The target is a PARP-type domain-containing protein from Eubacteriales, possibly just one domain of it.

Target sequence: MQDCRKCGLAVSDAAEPQQIRCYASGRLIPPADQLHRWQCLYYMEPVVEDGNVLTAEQLYLIKQAELDAQK

Starting antibody Fv, with heavy and light chains each numbered sequentially: VH: QVQLVQSGAEVKETGESLNISCKVSGNISRINWVSWVRQMPGNGLEWMGRIDINYSITNYRPSFQGHVTISADKSTSTAYLQWRSLKASDTAMYYCARRELGSESDSDSSDYYSIWGQGTMVTVSS VL: EIVMTQSPLTLPVTPGAPASISCRSSQSLVDFSGDSDLDWYLQKPGQSPQLLIYLASNRFSGVPDRFSGSGSGTDFTLKISRVEAEDVGVYYCMQSLFRLDFGQGTRLEIK

In silico complex, binder last:
């Protein structure tokens, strides 16, 4: 089970914090689908660096580099 | 509501550089992925790559990596497709495309690729 | 990269007859929601592609009822119950699970 609410690539607006988008796909993830059995290729744990949580954009670059290395 | 407007048709010679554009207008989300799609004469659609205009983060189809450059200007919300030295085989129609964002009132979470630019015809003669 | 394979590549149809187009993916298109991220497009002569069906079976706004999509996972079908002259063009399936991949296209022709 993966939880999109805990994924480092999850993005939300401050005005609507319950509306989660995946940075990798750009898709809106409804609350009913945020906890799922699908093994997402892009799933990442959040990363904290110097007391700051890395942004979804920063983590995406790391994930992109990891996936490119597997080719 | 969101629209993609592409730059005009180009007639070029082999070896010339070219920069074509795709401007995103309307409601712009925090995530702004735009894809480039090539259609060679008489052929099907080919995804070339994409860019998040807001952060200039790119993904390329491997066959296009190193042959074209995808870039963006966040201040104008514009994506670009660039060649340093055109070949006759670059003659094609080029589209940009993106997902339409779901509305606030829509309980259906479906996002779909319904937004396409009008296309930019590029003709490269030798 | 996901290889998308359409059949037939050319489809001559008598006006008013049904039509069926097949699309197969090299790997499952099922996403986190259990939906298949498979879209169908029509490109009419001289026009940009237009969306017909999203998530395998949902008609896009304004698309006539004669268009329907079915299938899941790796095998998908687009059906047109009664072909009209305005349906002429090239039909593409496209996966949108991650990145994009298109089928080769199916040219629908009136015979």
């Amino acid at each position: 089970m993966q939880d999109c609410r805990k994924c480092g690539l999850a993005v939300s607006d401050a005005a609507e914090p319950q509306q989660i988008r995946c940075y990798a796909s750009g898709r809106l993830i409804p609350p009913a689908d945020q906890l799922h059995r699908w093994q997402c290729l892009y799933y990442m744990e959040p990363v904290v660096e110097d007391g700051n949580v890395l942004t979804a954009e920063q983590l995406y670059l790391i994930k992109q580099a990891e996936l490119d290395a597997q080719k | 509501q969101v629209q993609l407007v592409q730059s005009g048709a180009e007639v070029k010679e082999t070896g010339e550089s070219l920069n074509i554009s795709c401007k995103v207008s309307g409601n712009i989300s925090r995530i702004n992925w735009v894809s480039w799609v090539r259609q060679m004469p008489g052929n099907g659609l080919e995804w070339m790559g994409r860019i998040d205009i807001n952060y200039s983060i790119t993904n390329y189809r491997p066959s296009f990596q190193g042959h074209v450059t995808i870039s963006a200007d966040k201040s104008t919300s514009t994506a670009y497709l660039q060649w340093r030295s055109l070949k006759a085989s670059d003659t094609a129609m080029y589209y940009c495309a993106r997902r339409e964002l779901g509305s606030e009132s829509d309980s259906d979470s479906s996002d779909y690729y319904s937004i396409w630019g009008q296309g930019t015809m590029v003709t490269v003669s030798s | 990269e996901i290889v998308m394979t359409q059949s037939p590549l050319t489809l001559p149809v008598t006006p008013g007859a049904p039509a069926s187009i097949s699309c197969r993916s090299s790997q499952s298109l099922v996403d986190f929601s259990g939906d298949s991220d498979l879209d169908w497009y029509l490109q009419k002569p001289g026009q940009s592609p237009q969306l017909l069906i999203y998530l395998a079976s949902n008609r896009f706004s304004g698309v006539p009822d004669r268009f329907s999509g079915s299938g899941s996972g790796t095998d998908f079908t687009l059906k047109i119950s009664r072909v009209e002259a305005e349906d002429v063009g090239v039909y593409y399936c496209m996966q949108s699970l991650f990145r994009l991949d298109f089928g080769q296209g199916t040219r629908l022709e009136i015979k």

Nothing here is measured in a lab: every structure and outcome is a computed prediction.

The first variant combines heavy N59W, G102P and S109R with light F32L. Heavy Asn59 hydrogen-bonds to target Tyr60, heavy Gly102 grazes target Arg21, and heavy Ser109 has no steady partner. Light Phe32 lies against target Arg27, Ile29, Asp33, His36 and Trp38. With these substitutions, the binder is predicted to grip far more loosely than the parent sequence, the best design so far. No reliable binding position emerges, so we cannot single out a cause.

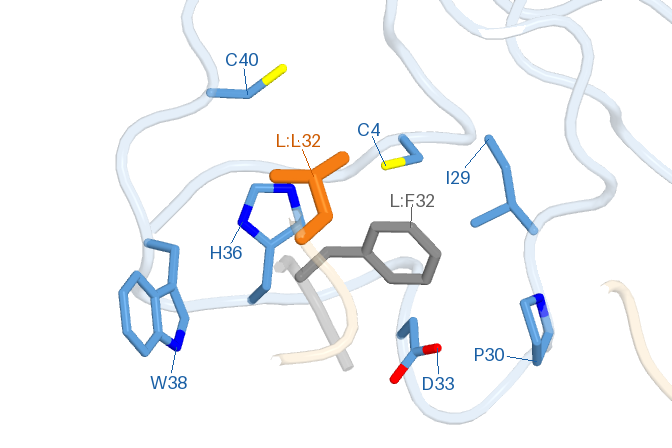
Light F32L near target Ile29, His36 and Trp38, with the old side chain gray, the new one orange and the target's residues blue. These views use one predicted model apiece and draw its polar contacts as dashes; the text goes by what most predictions agree on, which may be fewer bonds.

Next come heavy R30F and L101H with light F32V and L97T. The old residues touch target Val11, Arg21 (faintly), the patch around Trp38, and Trp38 itself, respectively. In a word, the prediction is worse, and by a wide margin. Again the placement is uncertain. Trimming two hydrophobic neighbors of target Trp38 at once may contribute.

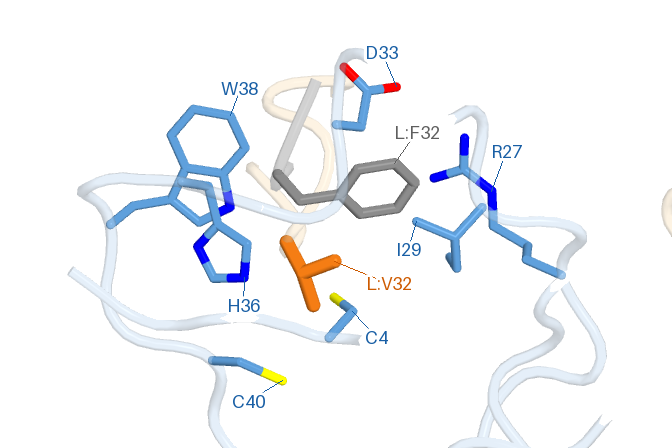
Light F32V near target Arg27, His36 and Trp38.

Now consider heavy Y55F and I57Q with light S33Q. Heavy Tyr55 hydrogen-bonds to target Glu57, heavy Ile57 nestles among target Tyr23, Glu57, Tyr60 and Leu61, and light Ser33 meets target Asp33. The predicted hold loosens sharply, leaving no trustworthy arrangement. A polar amide plausibly suits the largely hydrophobic surroundings of heavy Ile57 poorly.

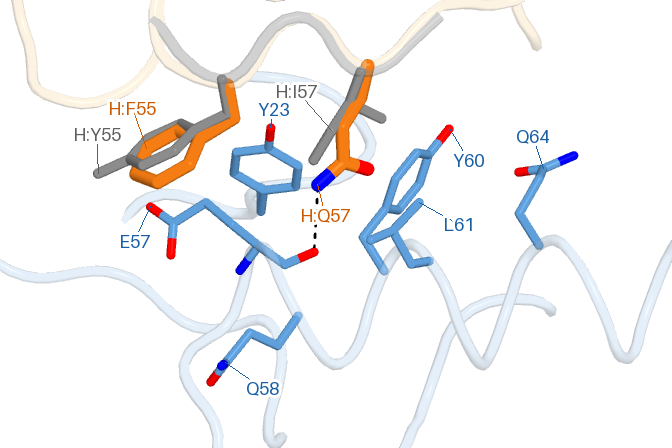
Heavy I57Q and Y55F near target Tyr23, Glu57, Tyr60 and Leu61.

The following variant pairs heavy R30Q, where arginine rests on target Val11, with heavy Y55T, at the tyrosine bonded to target Glu57. Predicted binding is better, and this becomes the parent sequence. Heavy Gln30 keeps the Val11 contact. Heavy Thr55 still touches Glu57 but hydrogen-bonds to target Tyr23, while light Ser33 loses its contact. The shorter hydroxyl side chain may fit better here, though either substitution could account for the gain.

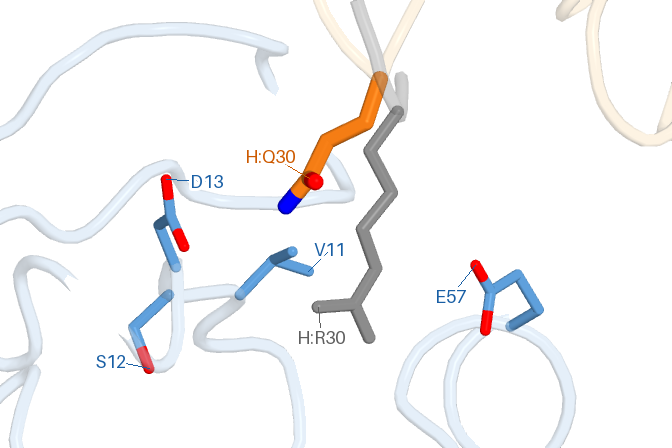
Heavy R30Q near target Val11, Ser12 and Asp13.

We then try heavy Q30Y, I57R and R99D with light V30F. Heavy Gln30 touches target Val11, heavy Ile57 sits by target Tyr60 and Leu61, and heavy Arg99 leans on target Arg27 despite their like charges. The backbone of light Val30 bonds to target Trp38. This binder is expected to grip much less tightly than the parent sequence, and it cannot be placed reliably. Any benefit from reversing the charge may be swamped by forcing arginine into a hydrophobic site.

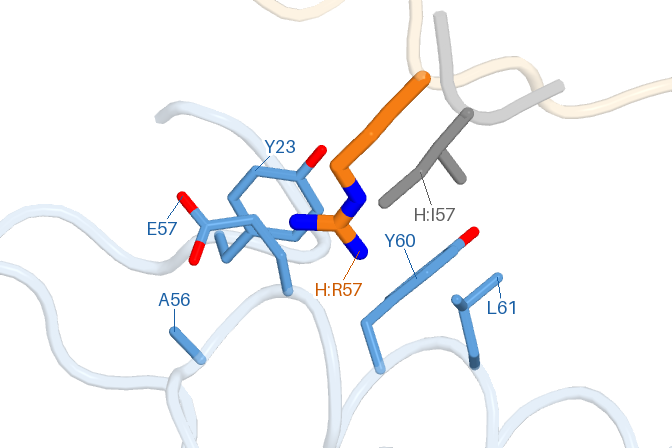
Heavy I57R, laid onto the parent's pose, near target Tyr23, Tyr60 and Leu61.

Take heavy I31F, D52Y and D111S. Heavy Ile31 contacts target Val11, Arg21, Tyr23 and Gly26, and heavy Asp52 hydrogen-bonds to Tyr23. Heavy Asp111 forms a salt bridge with Arg21 and bonds to the backbone of target Leu28. The computed verdict is far worse, with no dependable complex. Two new rings could crowd target Tyr23.

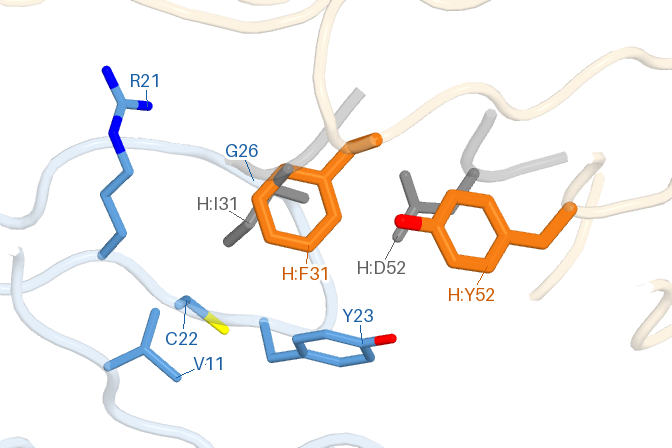
Heavy I31F and D52Y near target Val11, Arg21 and Tyr23.

Another variant carries heavy E104Y and Y112N with light F98Y. Heavy Glu104 only brushes target Gln19 and Leu28, heavy Tyr112 rests on target Arg27, and light Phe98 touches target Ala24, Ser25, Trp38 and Tyr42. The modelled hold tightens, and all three carry forward. Heavy Tyr104 spreads over target Gln18, Gln19, Leu28 and Pro31, bonding to Gln19 and the Ile29 backbone. Light Tyr98 adds a bond to the backbone of target Leu41, while heavy Asn112 has no steady contact. Both tyrosines offer a broad ring plus a hydroxyl, which probably helps.

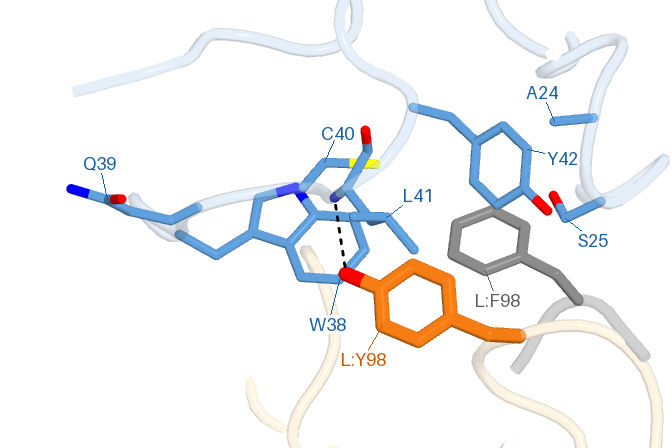
Light F98Y near target Trp38, Leu41 and Tyr42.

Heavy D111Y now joins light V30L, F32S and S96D. Heavy Asp111 pairs with target Arg21 and touches Arg27 and Leu28. Light Val30 grazes target Trp38, light Phe32 covers target Cys4, Arg27, Pro30 and Trp38, and light Ser96 has no steady partner. Binding is predicted to improve, making this the parent sequence.

Light Asp96 forms a salt bridge with target Arg27, and heavy Tyr111 lies against that same arginine, giving up the bridge to Arg21. Light Ser32 hydrogen-bonds to target His36 and pairs backbone to backbone with target Arg37 and Trp38, while light Leu30 makes no lasting contact. Heavy Ser29 and Gln30 also gain bonds to target Asp13. Charge pairing and a closer backbone approach are both plausible explanations.

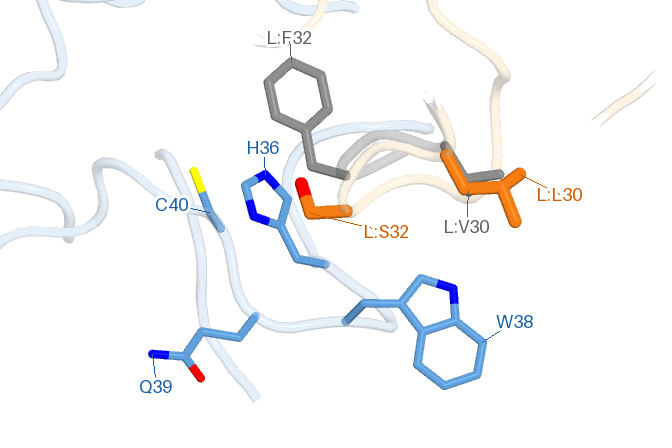
Light F32S and V30L near target His36, Trp38 and Cys40, with the old binder laid onto the new pose.

The next substitutions are heavy S29A and I57S with light D31S. Heavy Ser29 bonds to target Asp13 and touches Arg21, heavy Ile57 fills its site by target Tyr60 and Leu61, and light Asp31 skims target Trp38. The predicted grip is far looser, and no convincing placement survives. Losing both a hydroxyl and hydrophobic bulk is a likely cost.

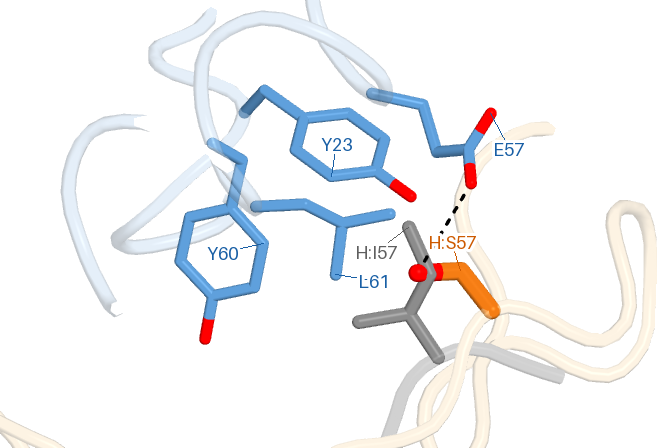
Heavy I57S near target Tyr23, Tyr60 and Leu61.

Heavy S29A returns, this time with heavy D52E, whose aspartate bonds to target Tyr23. The prediction, in brief, is much worse. Heavy Glu52 keeps that bond, but heavy Ala29 loses its contacts. Bonds from heavy Gln30, Arg99 and Tyr104 to target Asp13, Ser25 and Ile20 disappear too. The missing hydroxyl or the longer acid may unsettle the surrounding loops.

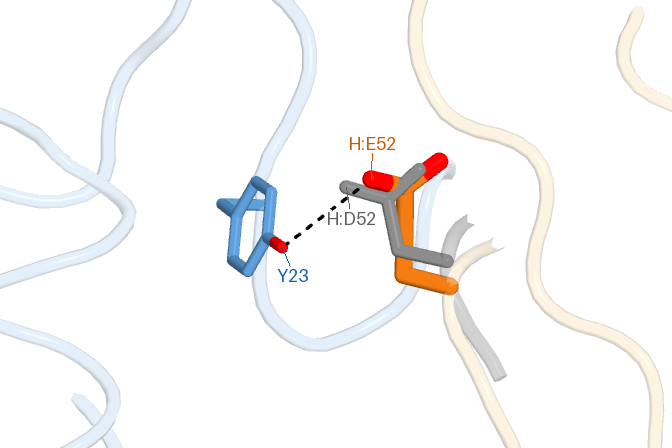
Heavy D52E beside target Tyr23.

Now heavy N59L is paired with light D37E. Heavy Asn59 bonds to target Tyr60, and light Asp37 forms a salt bridge with target Arg27. The computed hold weakens greatly. Heavy Leu59 touches target Gln64 instead, light Glu37 finds no steady partner, and the bonds to target Asp13 go. Keeping the charge does not keep the bridge, presumably because length matters too.

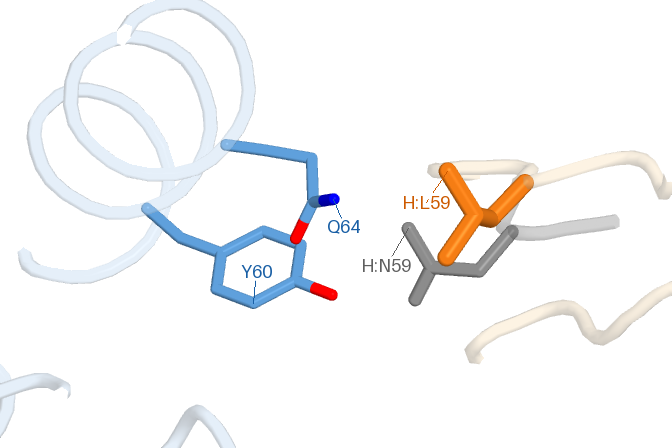
Heavy N59L near target Tyr60 and Gln64.

Consider heavy Y104S and S110D with light S32G. Heavy Tyr104 now contacts target Gln19, Ile20, Leu28 through Pro31, and Gln34. Heavy Ser110 grazes target Arg27 and Leu28, and light Ser32 bonds to target His36, Arg37 and Trp38. Binding is expected to be poorer. Neither new heavy residue holds a contact, and light Gly32 keeps only the backbone bond to Trp38. A new salt bridge from heavy Glu100 to target Arg21 apparently cannot compensate.

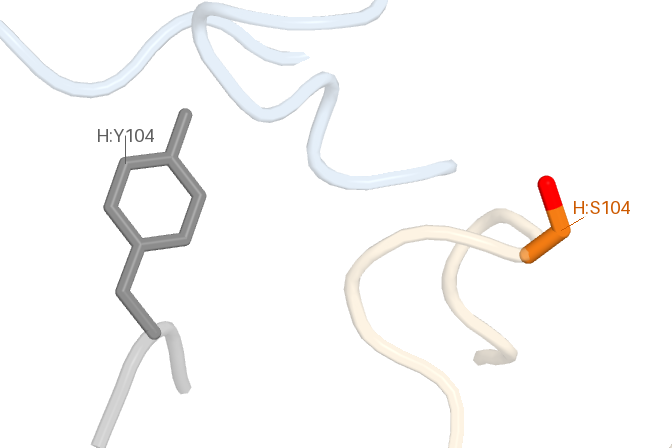
Heavy Y104S, with the old binder laid onto the new pose and no target residue close enough to draw.

Heavy Y104E and Y111S come next, with light D37N and Y98F. Heavy Tyr104 covers the stretch around target Leu28, heavy Tyr111 and light Asp37 engage target Arg27, and light Tyr98 touches target Leu41, Tyr42 and Leu67 while bonding to Gln64. The binder is modelled as gripping far less tightly. Heavy Glu104 makes only glancing contact, light Asn37 reduces the salt bridge to a hydrogen bond, and light Phe98 loses Gln64. These losses seem to outweigh heavy Ser111's new bonds to target Arg21 and Arg27.

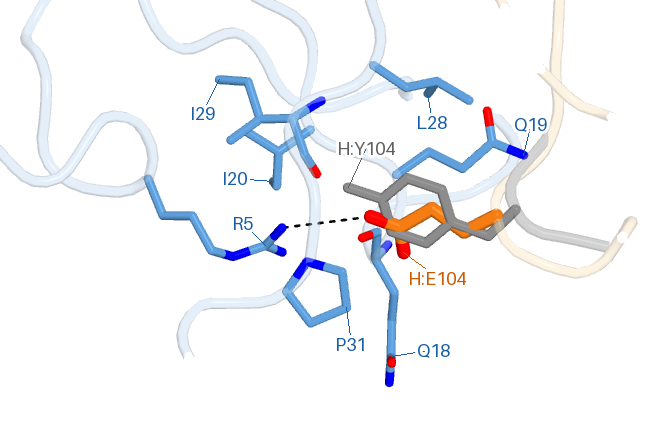
Heavy Y104E near target Gln19, Leu28 and Pro31.

We turn to heavy Q30K, N59L, G102V and Y104Q. The old residues hydrogen-bond to target Asp13, Tyr60, Arg21 and Gln19, respectively, and the tyrosine also supplies its broad ring contact. The predicted result is far worse, with no credible docking. Glutamine probably cannot replace that ring, and valine may restrict a turn that glycine allows.

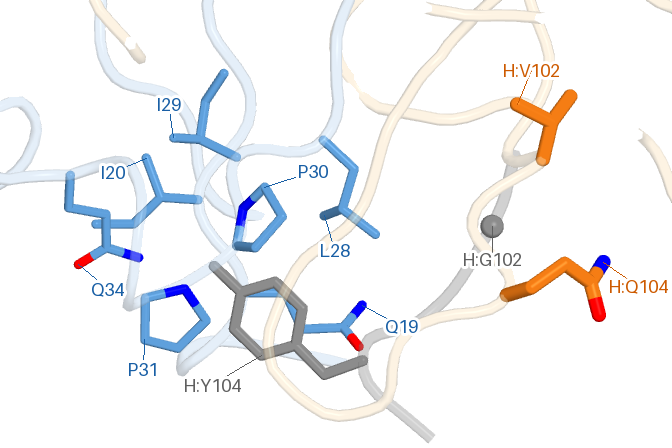
Heavy Y104Q and G102V, laid onto the parent's pose, near target Gln19, Leu28 and Pro31.

Another combination is heavy Q30V and S110F with light D31V and S33L. Heavy Gln30 meets target Val11 and Asp13, heavy Ser110 skims target Arg27 and Leu28, light Asp31 brushes target Trp38, and light Ser33 bonds to the backbone of target Asp33. The predicted hold loosens. Heavy Val30 keeps Asp13 but loses Val11. Heavy Phe110 reaches target Leu28, Pro30 and Pro31, while heavy Tyr104 loses Pro30, suggesting competition. Both new light residues make only faint contact, and the bonds to target Asp33 and His36 vanish.

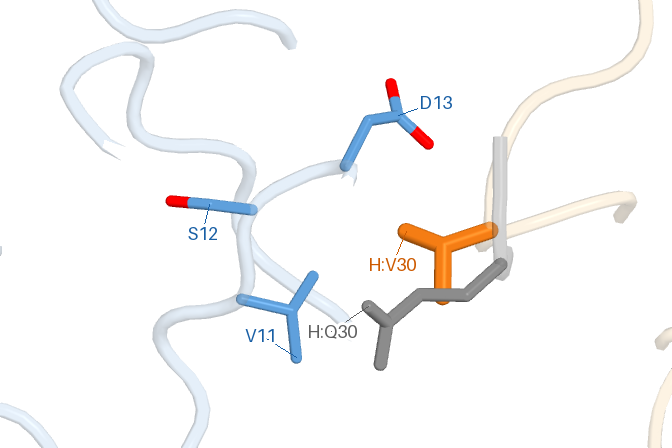
Heavy Q30V near target Val11, Ser12 and Asp13.

Now take heavy S110W with light S32V, S33N and Y98W. Heavy Ser110 is at the fringe near target Leu28, the light serines bond to target His36 and Asp33, and light Tyr98 bonds to target Gln64. Predicted binding is poorer. The binder shifts: heavy Trp110, light Val32 and light Asn33 all gather on target Pro30, and light Trp98 lies along target Trp38 and Cys40 through Tyr42. The added bulk may displace the bonds to target Asp13, Asp33 and Arg37, which are lost.

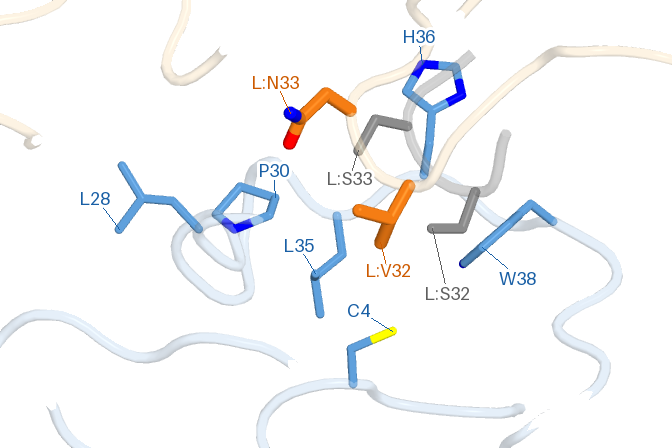
Light S32V and S33N near target Pro30, His36 and Trp38, with the old binder laid onto the new pose.

Heavy S110W also appears with heavy S29E and D52L. Heavy Ser110 hardly meets the target, whereas heavy Ser29 and Asp52 bond to target Asp13 and Tyr23. The expected grip is far weaker, and the binder's position is unresolved. Glutamate could repel Asp13, and leucine's side chain cannot hydrogen-bond to Tyr23.

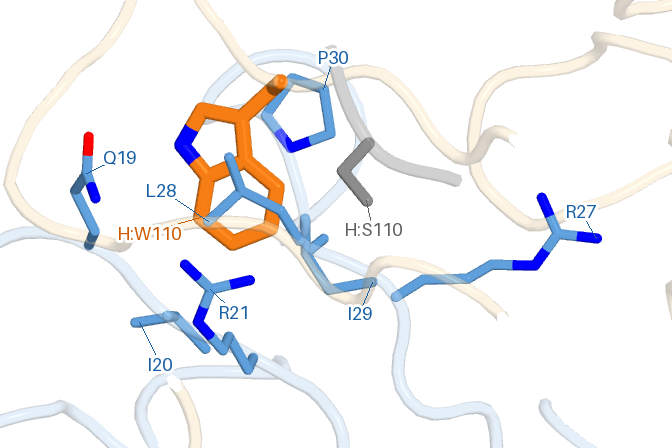
Heavy S110W, laid onto the parent's pose, near target Arg27, Leu28 and Pro30.

The best design overall carries heavy R30Q, Y55T, E104Y, D111Y and Y112N with light V30L, F32S, S96D and F98Y. It is predicted to bind far better than the starting antibody, with a confidently modelled interface.

Final sequence: VH: QVQLVQSGAEVKETGESLNISCKVSGNISQINWVSWVRQMPGNGLEWMGRIDINTSITNYRPSFQGHVTISADKSTSTAYLQWRSLKASDTAMYYCARRELGSYSDSDSSYNYSIWGQGTMVTVSS VL: EIVMTQSPLTLPVTPGAPASISCRSSQSLLDSSGDSDLDWYLQKPGQSPQLLIYLASNRFSGVPDRFSGSGSGTDFTLKISRVEAEDVGVYYCMQDLYRLDFGQGTRLEIK

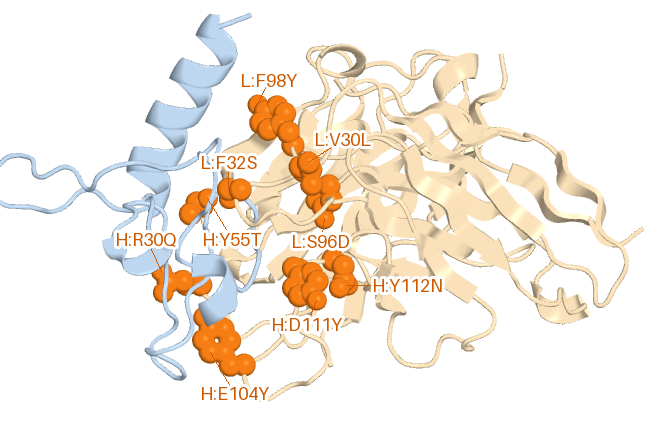
The whole final complex, with the target pale blue, the binder pale orange and side chains that differ from the start as orange spheres.

What does this target want? Because substitutions always come in groups, each preference is an inference. Around target Tyr23 and Tyr60, the predictions favor hydrophobic heavy Ile57 beside short polar residues: heavy Asp52, Thr55 and Asn59. Heavy Ile31, Trp33 and Arg50 also contact this region, though the last two are never varied. Target Arg27 suits short acids at light 37 and 96, with heavy Tyr111 alongside. The surface from target Leu28 to Pro31 favors tyrosine at heavy 104, and the patch around target Tyr42 and Gln64 favors tyrosine at light 98. Small hydroxyl side chains at heavy 29 and light 32 and 33 suit target Asp13, His36 and Asp33, respectively.

The predictions argue against polar or charged replacements for heavy Ile57, against lengthening heavy Asp52 or light Asp37, and against removing the ring at heavy 104. They also favor leaving heavy Gly102 and Ser110 small: a large ring at heavy 110 can add contacts, yet every variant carrying one has poorer predicted binding.